Editing an antibody against an Anolis EF-hand protein

The target is an EF-hand domain-containing protein from Anolis, possibly a single domain of it: MTKTKMETVADNIIDMFHNYSGQSKDSEKDTLDPVEFKKMIEVELPHFVKQVRDPKALENFFAKVDGNKNKHINFEEFMKLFGEFVVLSHEKFHHQEGGPHDHPHHH

The starting antibody Fv, with heavy and light chains each numbered sequentially: VH: EVQLVQSGAEVKKPGESLKISCKGSGYTDTMFWIGWVRQMPGKGLEWMGVIYLDDSDARYSPSFQGQVTISADKSISTAYLQWSSLKASDTAMYYCARTRVQKTDSGVEYYMDVWGKGTTVTVSS VL: QSVLTQPPSASGTPGQRVTISCSGSSSNIGSNDVYWYQQLPGTAPKLFIYRNDRRPSGVPDRFSGSKSGTSASLAISGLRSEDEADYYCAATDSSTDAVVFGTGTKVTVL

This is the structural model for those sequences.
């Protein structure tokens, strides 16, 4: 059965989570630690990282991830953090030329 | 994609030291663990050990513990295999491999999903 | 001895099915997943099966793996001349935390 475009997108996100999960020495089965999450974002989404208009917002986002006391990002938490990152990067589509950042650090 | 580039072939005499290298290129941030595998001429594969690049924590097969040193320089995505005093029995092909980890209830499992082309080491008097 | 035992050779004609056995112990295959590597003559090994029965991208679906108890098997259906290679099983041994390879099986296409 041929999957739809959106089903393929979902599968790719799931596959990406599993490609990075459990690989750090101290991470647990089927979880990302903050290092693995940051590596995934920087390796897989470099253009999205560059699209973040406010470098302080990006720093704060990764500081939040680095400060995660749980240190175990399961798939549900991963999807929330991934969505937050995409929203930060999406601010570029709402930015008007010639100005400083027009949008707050959230949507 | 990750590619592993190994240093060139070595011809050595017994008692000499040797350090061979394995450098990652491409998506090197996906290289958490690098393993080493020996293949003696005409023989099968032997797992020597693995190293975690971020802190250089090396783990060895019992057969190789104390016989070789596995080390790394994460700043250049490179792992090393080193002998302080080579023996003729060290003559072999040495592969490095990006090693993936399967974490289980009983511990960790290692498997090698990307392999270098190998470094031939010949030790003869 | 913590060695995974394989037959030294296996053969078939093009289109046939060849199976390769891999026998271990409770501390390796009995406790942990089995992996299979293909080594074409003069080349580095390549991962063909991981976690007992999964294929990496690019490995044909005519290759399949299975595990039962302390034994595993690799099957090659529709044998082709390019399948002529050495095949190694592997598993981590929980008593040593080290990977143990099988003795290797040379597959010949007649």
């Amino acid at each position: 059965m041929t999957k739809t475009k959106m089903e393929t997108v979902a599968d790719n996100i799931i596959d990406m989570f599993h490609n990075y999960s459990g690989q750090s020495k101290d991470s647990e089965k089927d979880t990302l630690d903050p290092v693995e999450f940051k590596k995934m974002i920087e390796v897989e989404l470099p253009h999205f990282v560059k699209q973040v208009r406010d470098p302080k917002a990006l720093e704060n986002f990764f500081a939040k991830v680095d400060g995660n006391k749980n240190k175990h990002i399961n798939f549900e938490e991963f999807m929330k953090l991934f969505g937050e990152f995409v929203v930060l990067s999406h601010e570029k589509f709402h930015h008007q030329e010639g100005g400083p950042h027009d949008h707050p650090h959230h949507h | 994609e990750v590619q592993l580039v190994q240093s060139g072939a070595e011809v050595k005499k017994p008692g000499e030291s040797l350090k061979i290298s394995c450098k990652g290129s491409g998506y090197t941030d996906t290289m958490f663990w690098i393993g080493w595998v020996r293949q003696m001429p005409g023989k099968g594969l032997e797992w020597m050990g693995v190293i975690y690049l971020d802190d250089s924590d090396a783990r060895y097969s019992p057969s190789f513990q104390g016989q070789v040193t596995i080390s790394a320089d994460k700043s250049i995505s490179t792992a090393y295999l080193q002998w302080s005093s080579l023996k003729a029995s060290d003559t072999a092909m040495y592969y490095c491999a990006r090693t993936r980890v399967q974490k289980t209830d009983s511990g960790v499992e290692y498997y090698m999903d990307v392999w270098g082309k190998g470094t031939t080491v010949t030790v003869s008097s | 001895q913590s060695v995974l035992t394989q037959p030294p050779s296996a053969s078939g004609t093009p289109g046939q099915r060849v199976t390769i056995s891999c026998s271990g112990s409770s501390s390796n295959i009995g406790s942990n997943d089995v992996y299979w590597y293909q080594q074409l003559p003069g080349t580095a090994p390549k991962l063909f099966i991981y976690r007992n029965d999964r294929r990496p991208s690019g490995v044909p679906d005519r290759f399949s793996g299975s595990k039962s108890g302390t034994s595993a098997s690799l099957a090659i259906s529709g044998l082709r001349s390019e399948d002529e290679a050495d095949y190694y099983c592997a598993a981590t041994d929980s008593s040593t935390d080290a990977v143990v390879f099988g003795t290797g099986t040379k597959v010949t296409v007649l």

All structures and binding changes here are computed, not measured.

Q: Heavy Y52, in CDR-H2, rests against target S24 and K25, while heavy Q102 and E109 have no steady contact. Does heavy Y52H + Q102G + E109I enhance predicted affinity over the starting design?

A: No, it is greatly diminished. The variant cannot be placed reliably, so contacts offer no explanation.

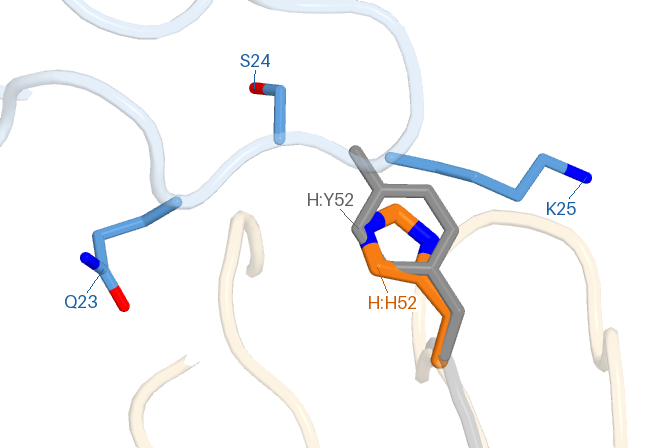
Heavy Y52H overlaid on the earlier pose near target Q23, S24 and K25, with old side chain gray, new orange and target blue. Throughout, dashed lines are the polar contacts of just the one model drawn; the discussion ignores those that don't recur across predictions.

Q: Heavy F32, in CDR-H1, touches target Q23, E36 and K39. Heavy K103, in CDR-H3, hydrogen-bonds to target G22, S24 and S27. Any binding benefit from heavy F32T + Y52K + K103F?

A: None. It's a large predicted liability, with no trustworthy pose. Phenylalanine lacks lysine's hydrogen-bonding tip, and heavy K52 might repel target K25.

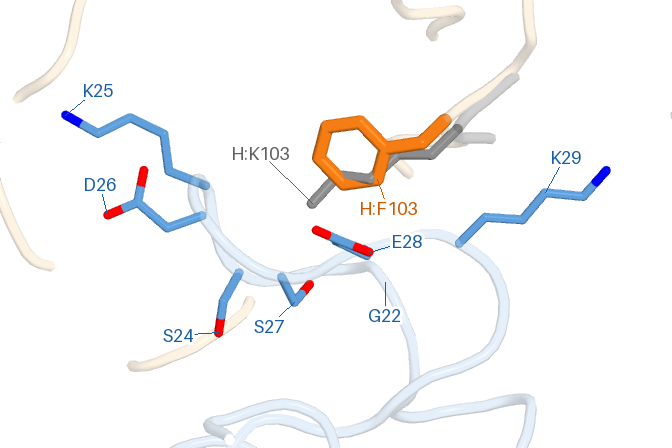
Heavy K103F overlaid on the earlier pose along target G22 and S24–K29.

Q: Heavy D54 has no steady partner, and heavy T99 grazes target Q23. Is heavy Y52T + D54N + T99R + K103L an improvement?

A: No, it's a big predicted step backward, and the placement is uncertain. Leucine may suit this polar loop poorly, though the other edits could be responsible.

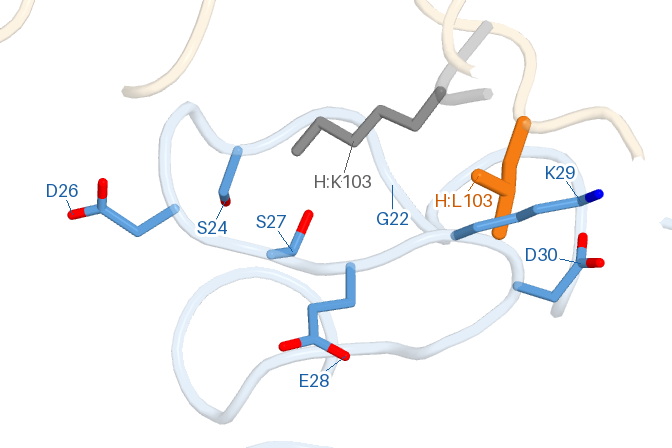
Heavy K103L overlaid on the earlier pose near target G22, S24 and D26–D30.

Q: Heavy W33 hydrogen-bonds to target Q23's backbone and leans on target K25, which forms salt bridges with heavy D55 and D57. Would you kindly say whether heavy W33F + Y52R + D55W + D57E is predicted to improve binding?

A: No, it is far weaker, with no dependable pose. Removing an acid and adding arginine probably makes the site less welcoming to lysine.

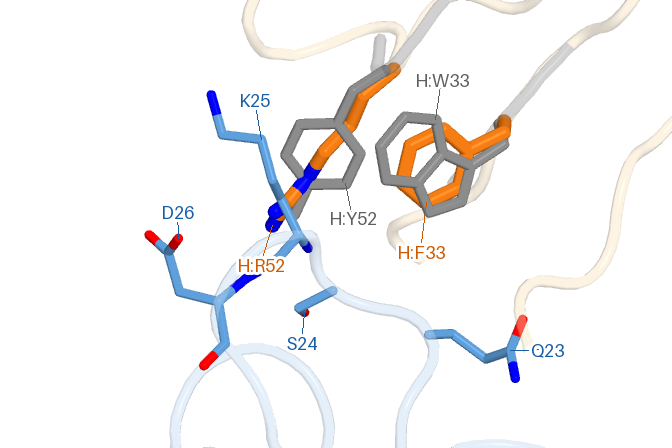
Heavy Y52R + W33F overlaid on the earlier pose beside target Q23–D26.

Q: Heavy W33Y + Y52H + D55E edits the same surroundings of target K25, keeping rings and negative charge. Does it enhance affinity?

A: No, predicted affinity is sharply diminished and the pose unresolved. Shape and reach may matter as much as chemical class.

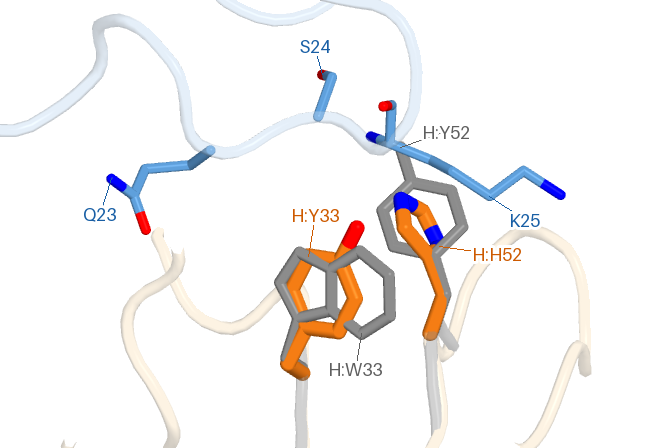
Heavy Y52H + W33Y overlaid on the earlier pose beside target Q23–K25.

Q: Heavy V101, in CDR-H3, hydrogen-bonds through its backbone to target Q23. Any benefit from heavy W33H + Y52Q + D57S + V101D?

A: None. It's a severe predicted liability, without a credible pose. Smaller rings or chains and one acid fewer could leave target K25 poorly supported.

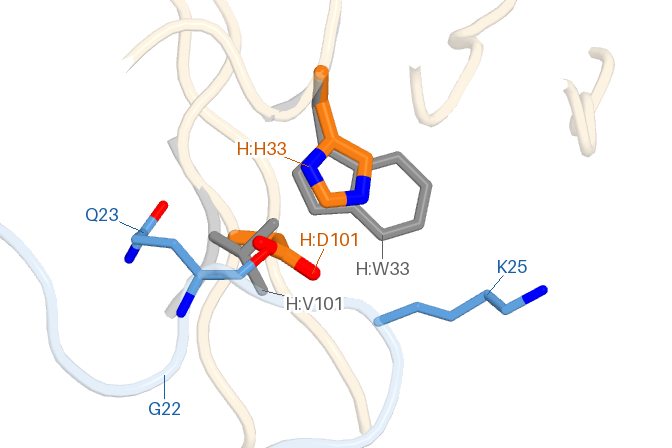
Heavy V101D + W33H overlaid on the earlier pose near target G22, Q23 and K25.

Q: Heavy F32H + D57N + K103R alters residues touching target Q23, K25 and S27, respectively. Is it an improvement?

A: No, it's a long step backward in the prediction, and no clear pose emerges. Arginine preserves lysine's charge, but asparagine cannot keep the salt bridge to target K25, which may contribute.

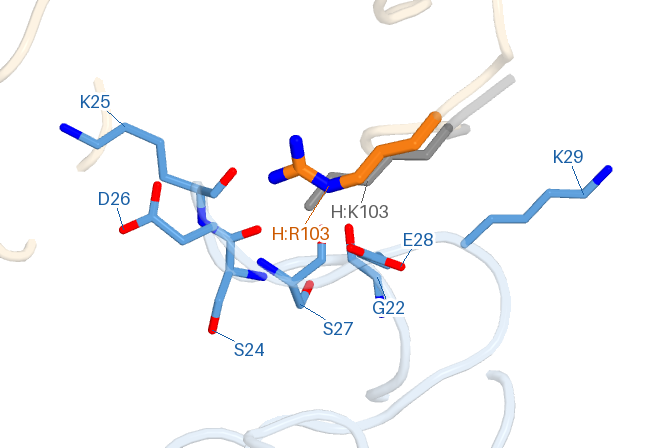
Heavy K103R overlaid on the earlier pose along target G22 and S24–K29.

Q: Heavy F32 lies against target Q23, E36 and K39, while heavy E109 and light S57, in CDR-L2, lack steady partners. Could you tell me whether heavy F32L + E109I + light S57Y is predicted to be an improvement?

A: Yes, an improvement, and it becomes the current lead. Heavy L32 touches only target Q23, heavy I109 remains free, and light Y57 brushes target N12. The pose shifts: light Y50 gains a hydrogen bond to target D15, while heavy R100 loses its bond to target Q23 and heavy R59 comes near the like-charged target K25. The new seating may explain the gain, but no edit is isolated.

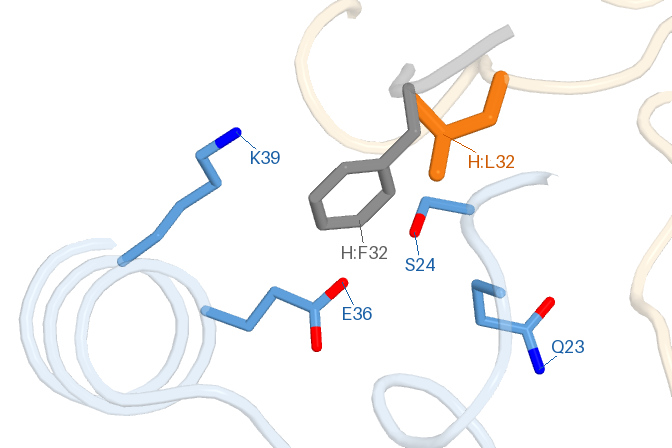
Heavy F32L with target Q23, S24, E36 and K39.

Q: In the current lead, heavy D105 forms a salt bridge with target K29, light Y57 skims target N12, and heavy A58 and D113 have no steady contact. Does heavy A58T + D105E + D113N + light Y57S enhance affinity?

A: No, predicted affinity falls steeply and the pose is unreliable. The known contacts do little to explain so large a loss.

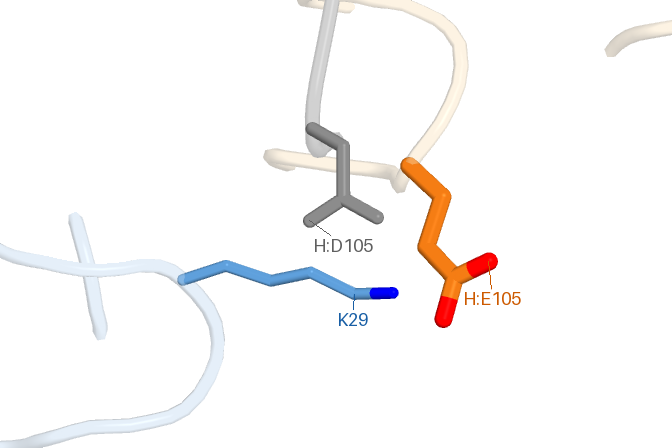
Heavy D105E with target K29.

Q: Light Y50, in the framework, hydrogen-bonds to target D15, and neighboring light R51 to target H18. Heavy D57 and R59 both sit near target K25. Any benefit from heavy D57E + R59A + light Y50I + R51Q?

A: None. It's a predicted liability. Heavy E57 keeps the salt bridge and the repulsion from heavy R59 disappears, but both edited light residues lose contact. Light R54 also lets go of target D11 and I14. Releasing this helix probably outweighs any relief.

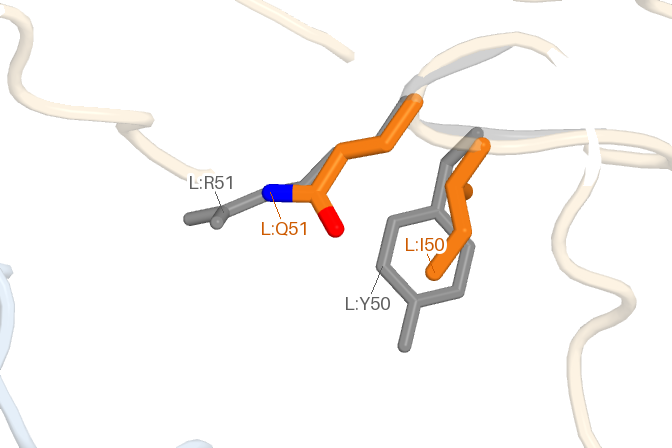
Light R51Q + Y50I, with the old binder overlaid on the new pose and no target residue close enough to draw.

Q: Heavy D57 pairs with target K25, heavy K103 bonds to the surrounding loop, and light R51 holds target H18. Is heavy D57S + K103L + light R51T an improvement?

A: No, it's a major predicted step backward, with no convincing placement. Polar contacts in separate patches are probably sacrificed together.

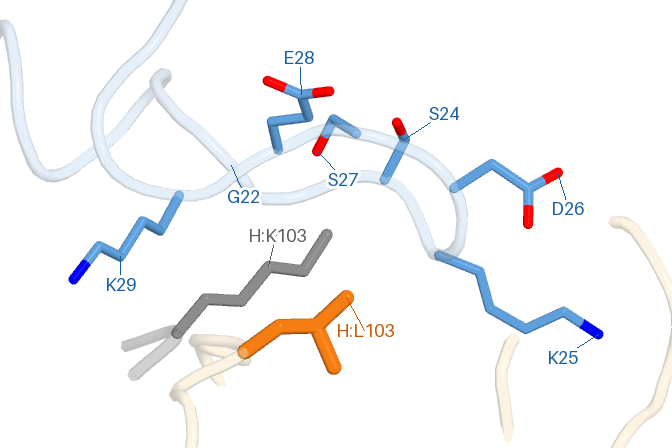
Heavy K103L overlaid on the earlier pose along target G22 and S24–K29.

Q: Heavy D29 just reaches target K39, heavy D55 and D105 pair with target K25 and K29, and light Y50 meets target D15. Would you say heavy D29E + D55Y + D105G + light Y50R is predicted to improve binding?

A: No, it falls far behind, and its pose is doubtful. Arginine could in principle pair with target D15, but removing acids that face lysines is likely costly.

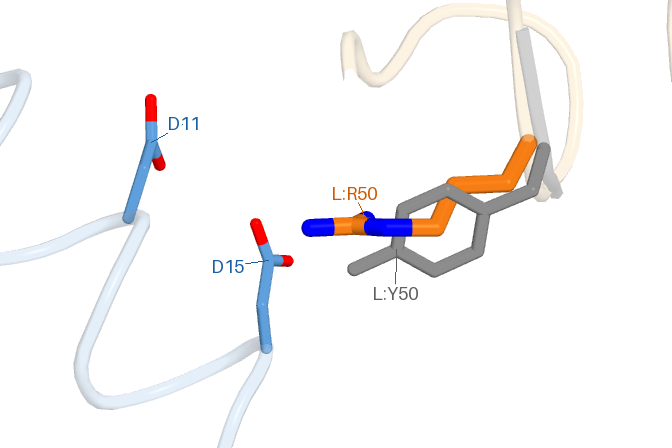
Light Y50R overlaid on the earlier pose near target D11 and D15.

Q: Heavy W33, Y52 and D55 surround target K25, and heavy V101 bonds to target Q23. Does heavy W33D + Y52Q + D55Q + V101Y enhance affinity?

A: No, predicted affinity is much diminished, with no settled pose. The new aspartate may be no substitute for the rings and acid originally around target K25.

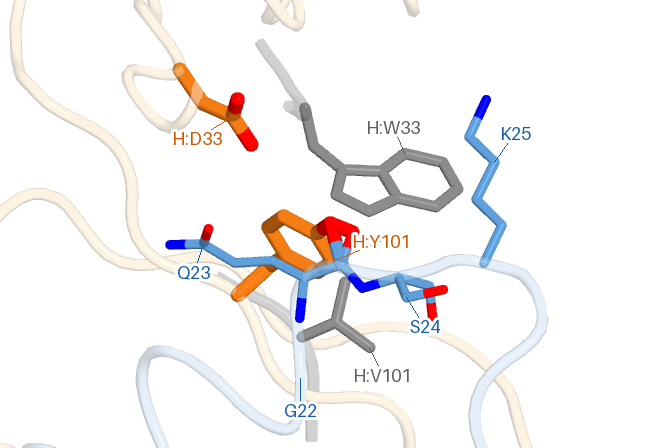
Heavy V101Y + W33D with target G22–K25.

Q: Heavy T30 touches target Y20, heavy R100 bonds to target N19's backbone, and heavy V101 to target Q23. Any benefit from heavy T30V + R100N + V101R?

A: None. It's a large predicted liability, and the placement is unclear. A long arginine at heavy 101 might crowd the close backbone approach.

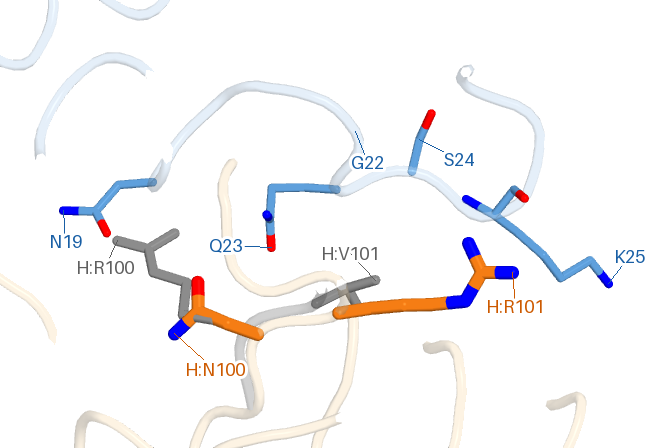
Heavy V101R + R100N overlaid on the earlier pose near target N19 and G22–K25.

Q: Heavy Y27 lies on target V43, heavy D55 pairs with target K25, and light Y50 and R51 bond to target D15 and H18. Is heavy Y27E + D55N + light Y50K + R51Y an improvement?

A: No, it's a big predicted step backward. Heavy E27 still touches target V43 and light K50 gains a salt bridge to target D15. However, heavy N55 hardly reaches target K25, and light Y51 meets target H18 without a hydrogen bond. These losses, plus a charge against greasy valine, plausibly outweigh the new bridge.

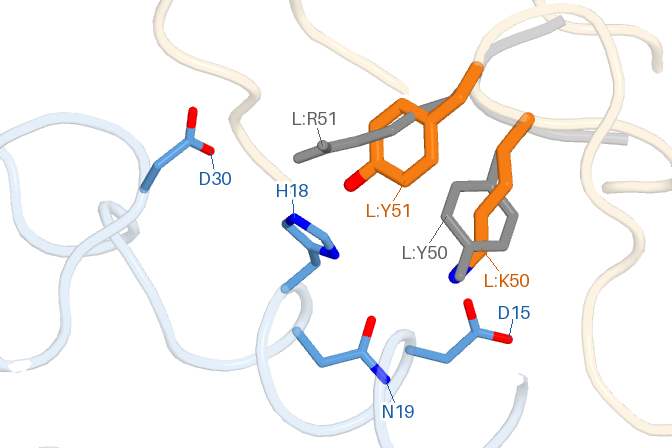
Light Y50K + R51Y with target D15, H18, N19 and D30.

Q: Heavy Y52 touches target S24 and bonds to target K25's backbone. Heavy R100 and V101 bond to target N19 and Q23, and heavy I109 is free. Would you kindly say whether heavy Y52H + R100H + V101G + I109Y is predicted to improve on the current lead?

A: Yes, an improvement, and these edits carry forward. Heavy H52 and H100 bond to the backbones of target Q23 and S21, heavy G101 pairs backbones with target G22, and heavy Y109 lies against target K29. Heavy D29 gains a salt bridge to target K39, although heavy W33 loses its bond to target Q23's backbone and heavy K103 leaves target G22. Glycine may let the loops nestle differently. Heavy Y52H also appeared in losing variants, so its value probably depends on context.

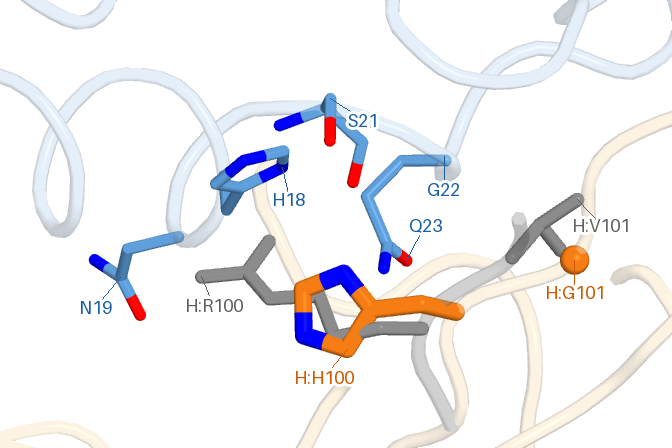
Heavy R100H + V101G near target H18, N19 and S21–Q23, with the old binder overlaid on the new pose.

Q: Heavy L32 touches target Q23, heavy K103 now pairs backbones with target S27 and K29, and light Y50 bonds to target D15 while touching target H18. Does heavy L32A + K103R + light Y50M enhance affinity?

A: No, predicted affinity is greatly diminished. Heavy A32 keeps its contacts, and heavy R103 even adds a salt bridge to target E28 and a bond to target D26's backbone. Light M50 retains target H18 but loses target D15. Methionine's lack of a hydroxyl is a plausible cause, though unproven.

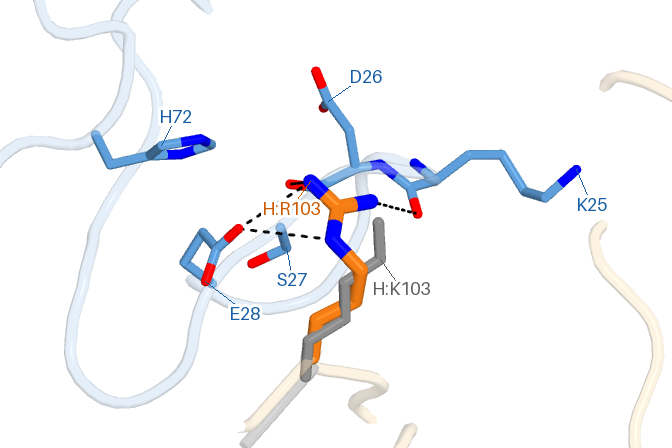
Heavy K103R with target K25–E28 and H72.

The best design carries heavy F32L + Y52H + R100H + V101G + E109Y + light S57Y. It is predicted to bind far better than the start, with moderate confidence in its interface: VH: EVQLVQSGAEVKKPGESLKISCKGSGYTDTMLWIGWVRQMPGKGLEWMGVIHLDDSDARYSPSFQGQVTISADKSISTAYLQWSSLKASDTAMYYCARTHGQKTDSGVYYYMDVWGKGTTVTVSS VL: QSVLTQPPSASGTPGQRVTISCSGSSSNIGSNDVYWYQQLPGTAPKLFIYRNDRRPYGVPDRFSGSKSGTSASLAISGLRSEDEADYYCAATDSSTDAVVFGTGTKVTVL

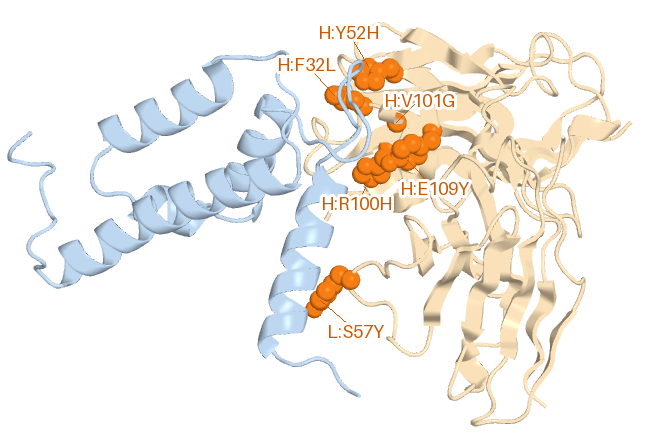
The final complex, target pale blue and binder pale orange, with changed side chains as orange spheres.

Since edits always came in groups, the lessons are tentative. The predictions favor a close grip on the target loop from S21 to T31, with rings at heavy 33 and 52 and aspartates at heavy 55 and 57 around target K25. Along that loop they favor leucine at heavy 32, compact histidine and glycine at heavy 100 and 101, hydrogen-bonding heavy Q102 and K103, and tyrosine at heavy 109 against target K29.

On the target's helices, they favor the hydroxyl-bearing ring of light Y50 at target D15, arginines at light 51 and 54 near target H18 and D11, and an acid at heavy 29 facing target K39. They argue against neutralizing the acids around target K25, enlarging heavy 101, or replacing heavy W33, heavy K103 or light Y50, even when the substitute offers a new salt bridge.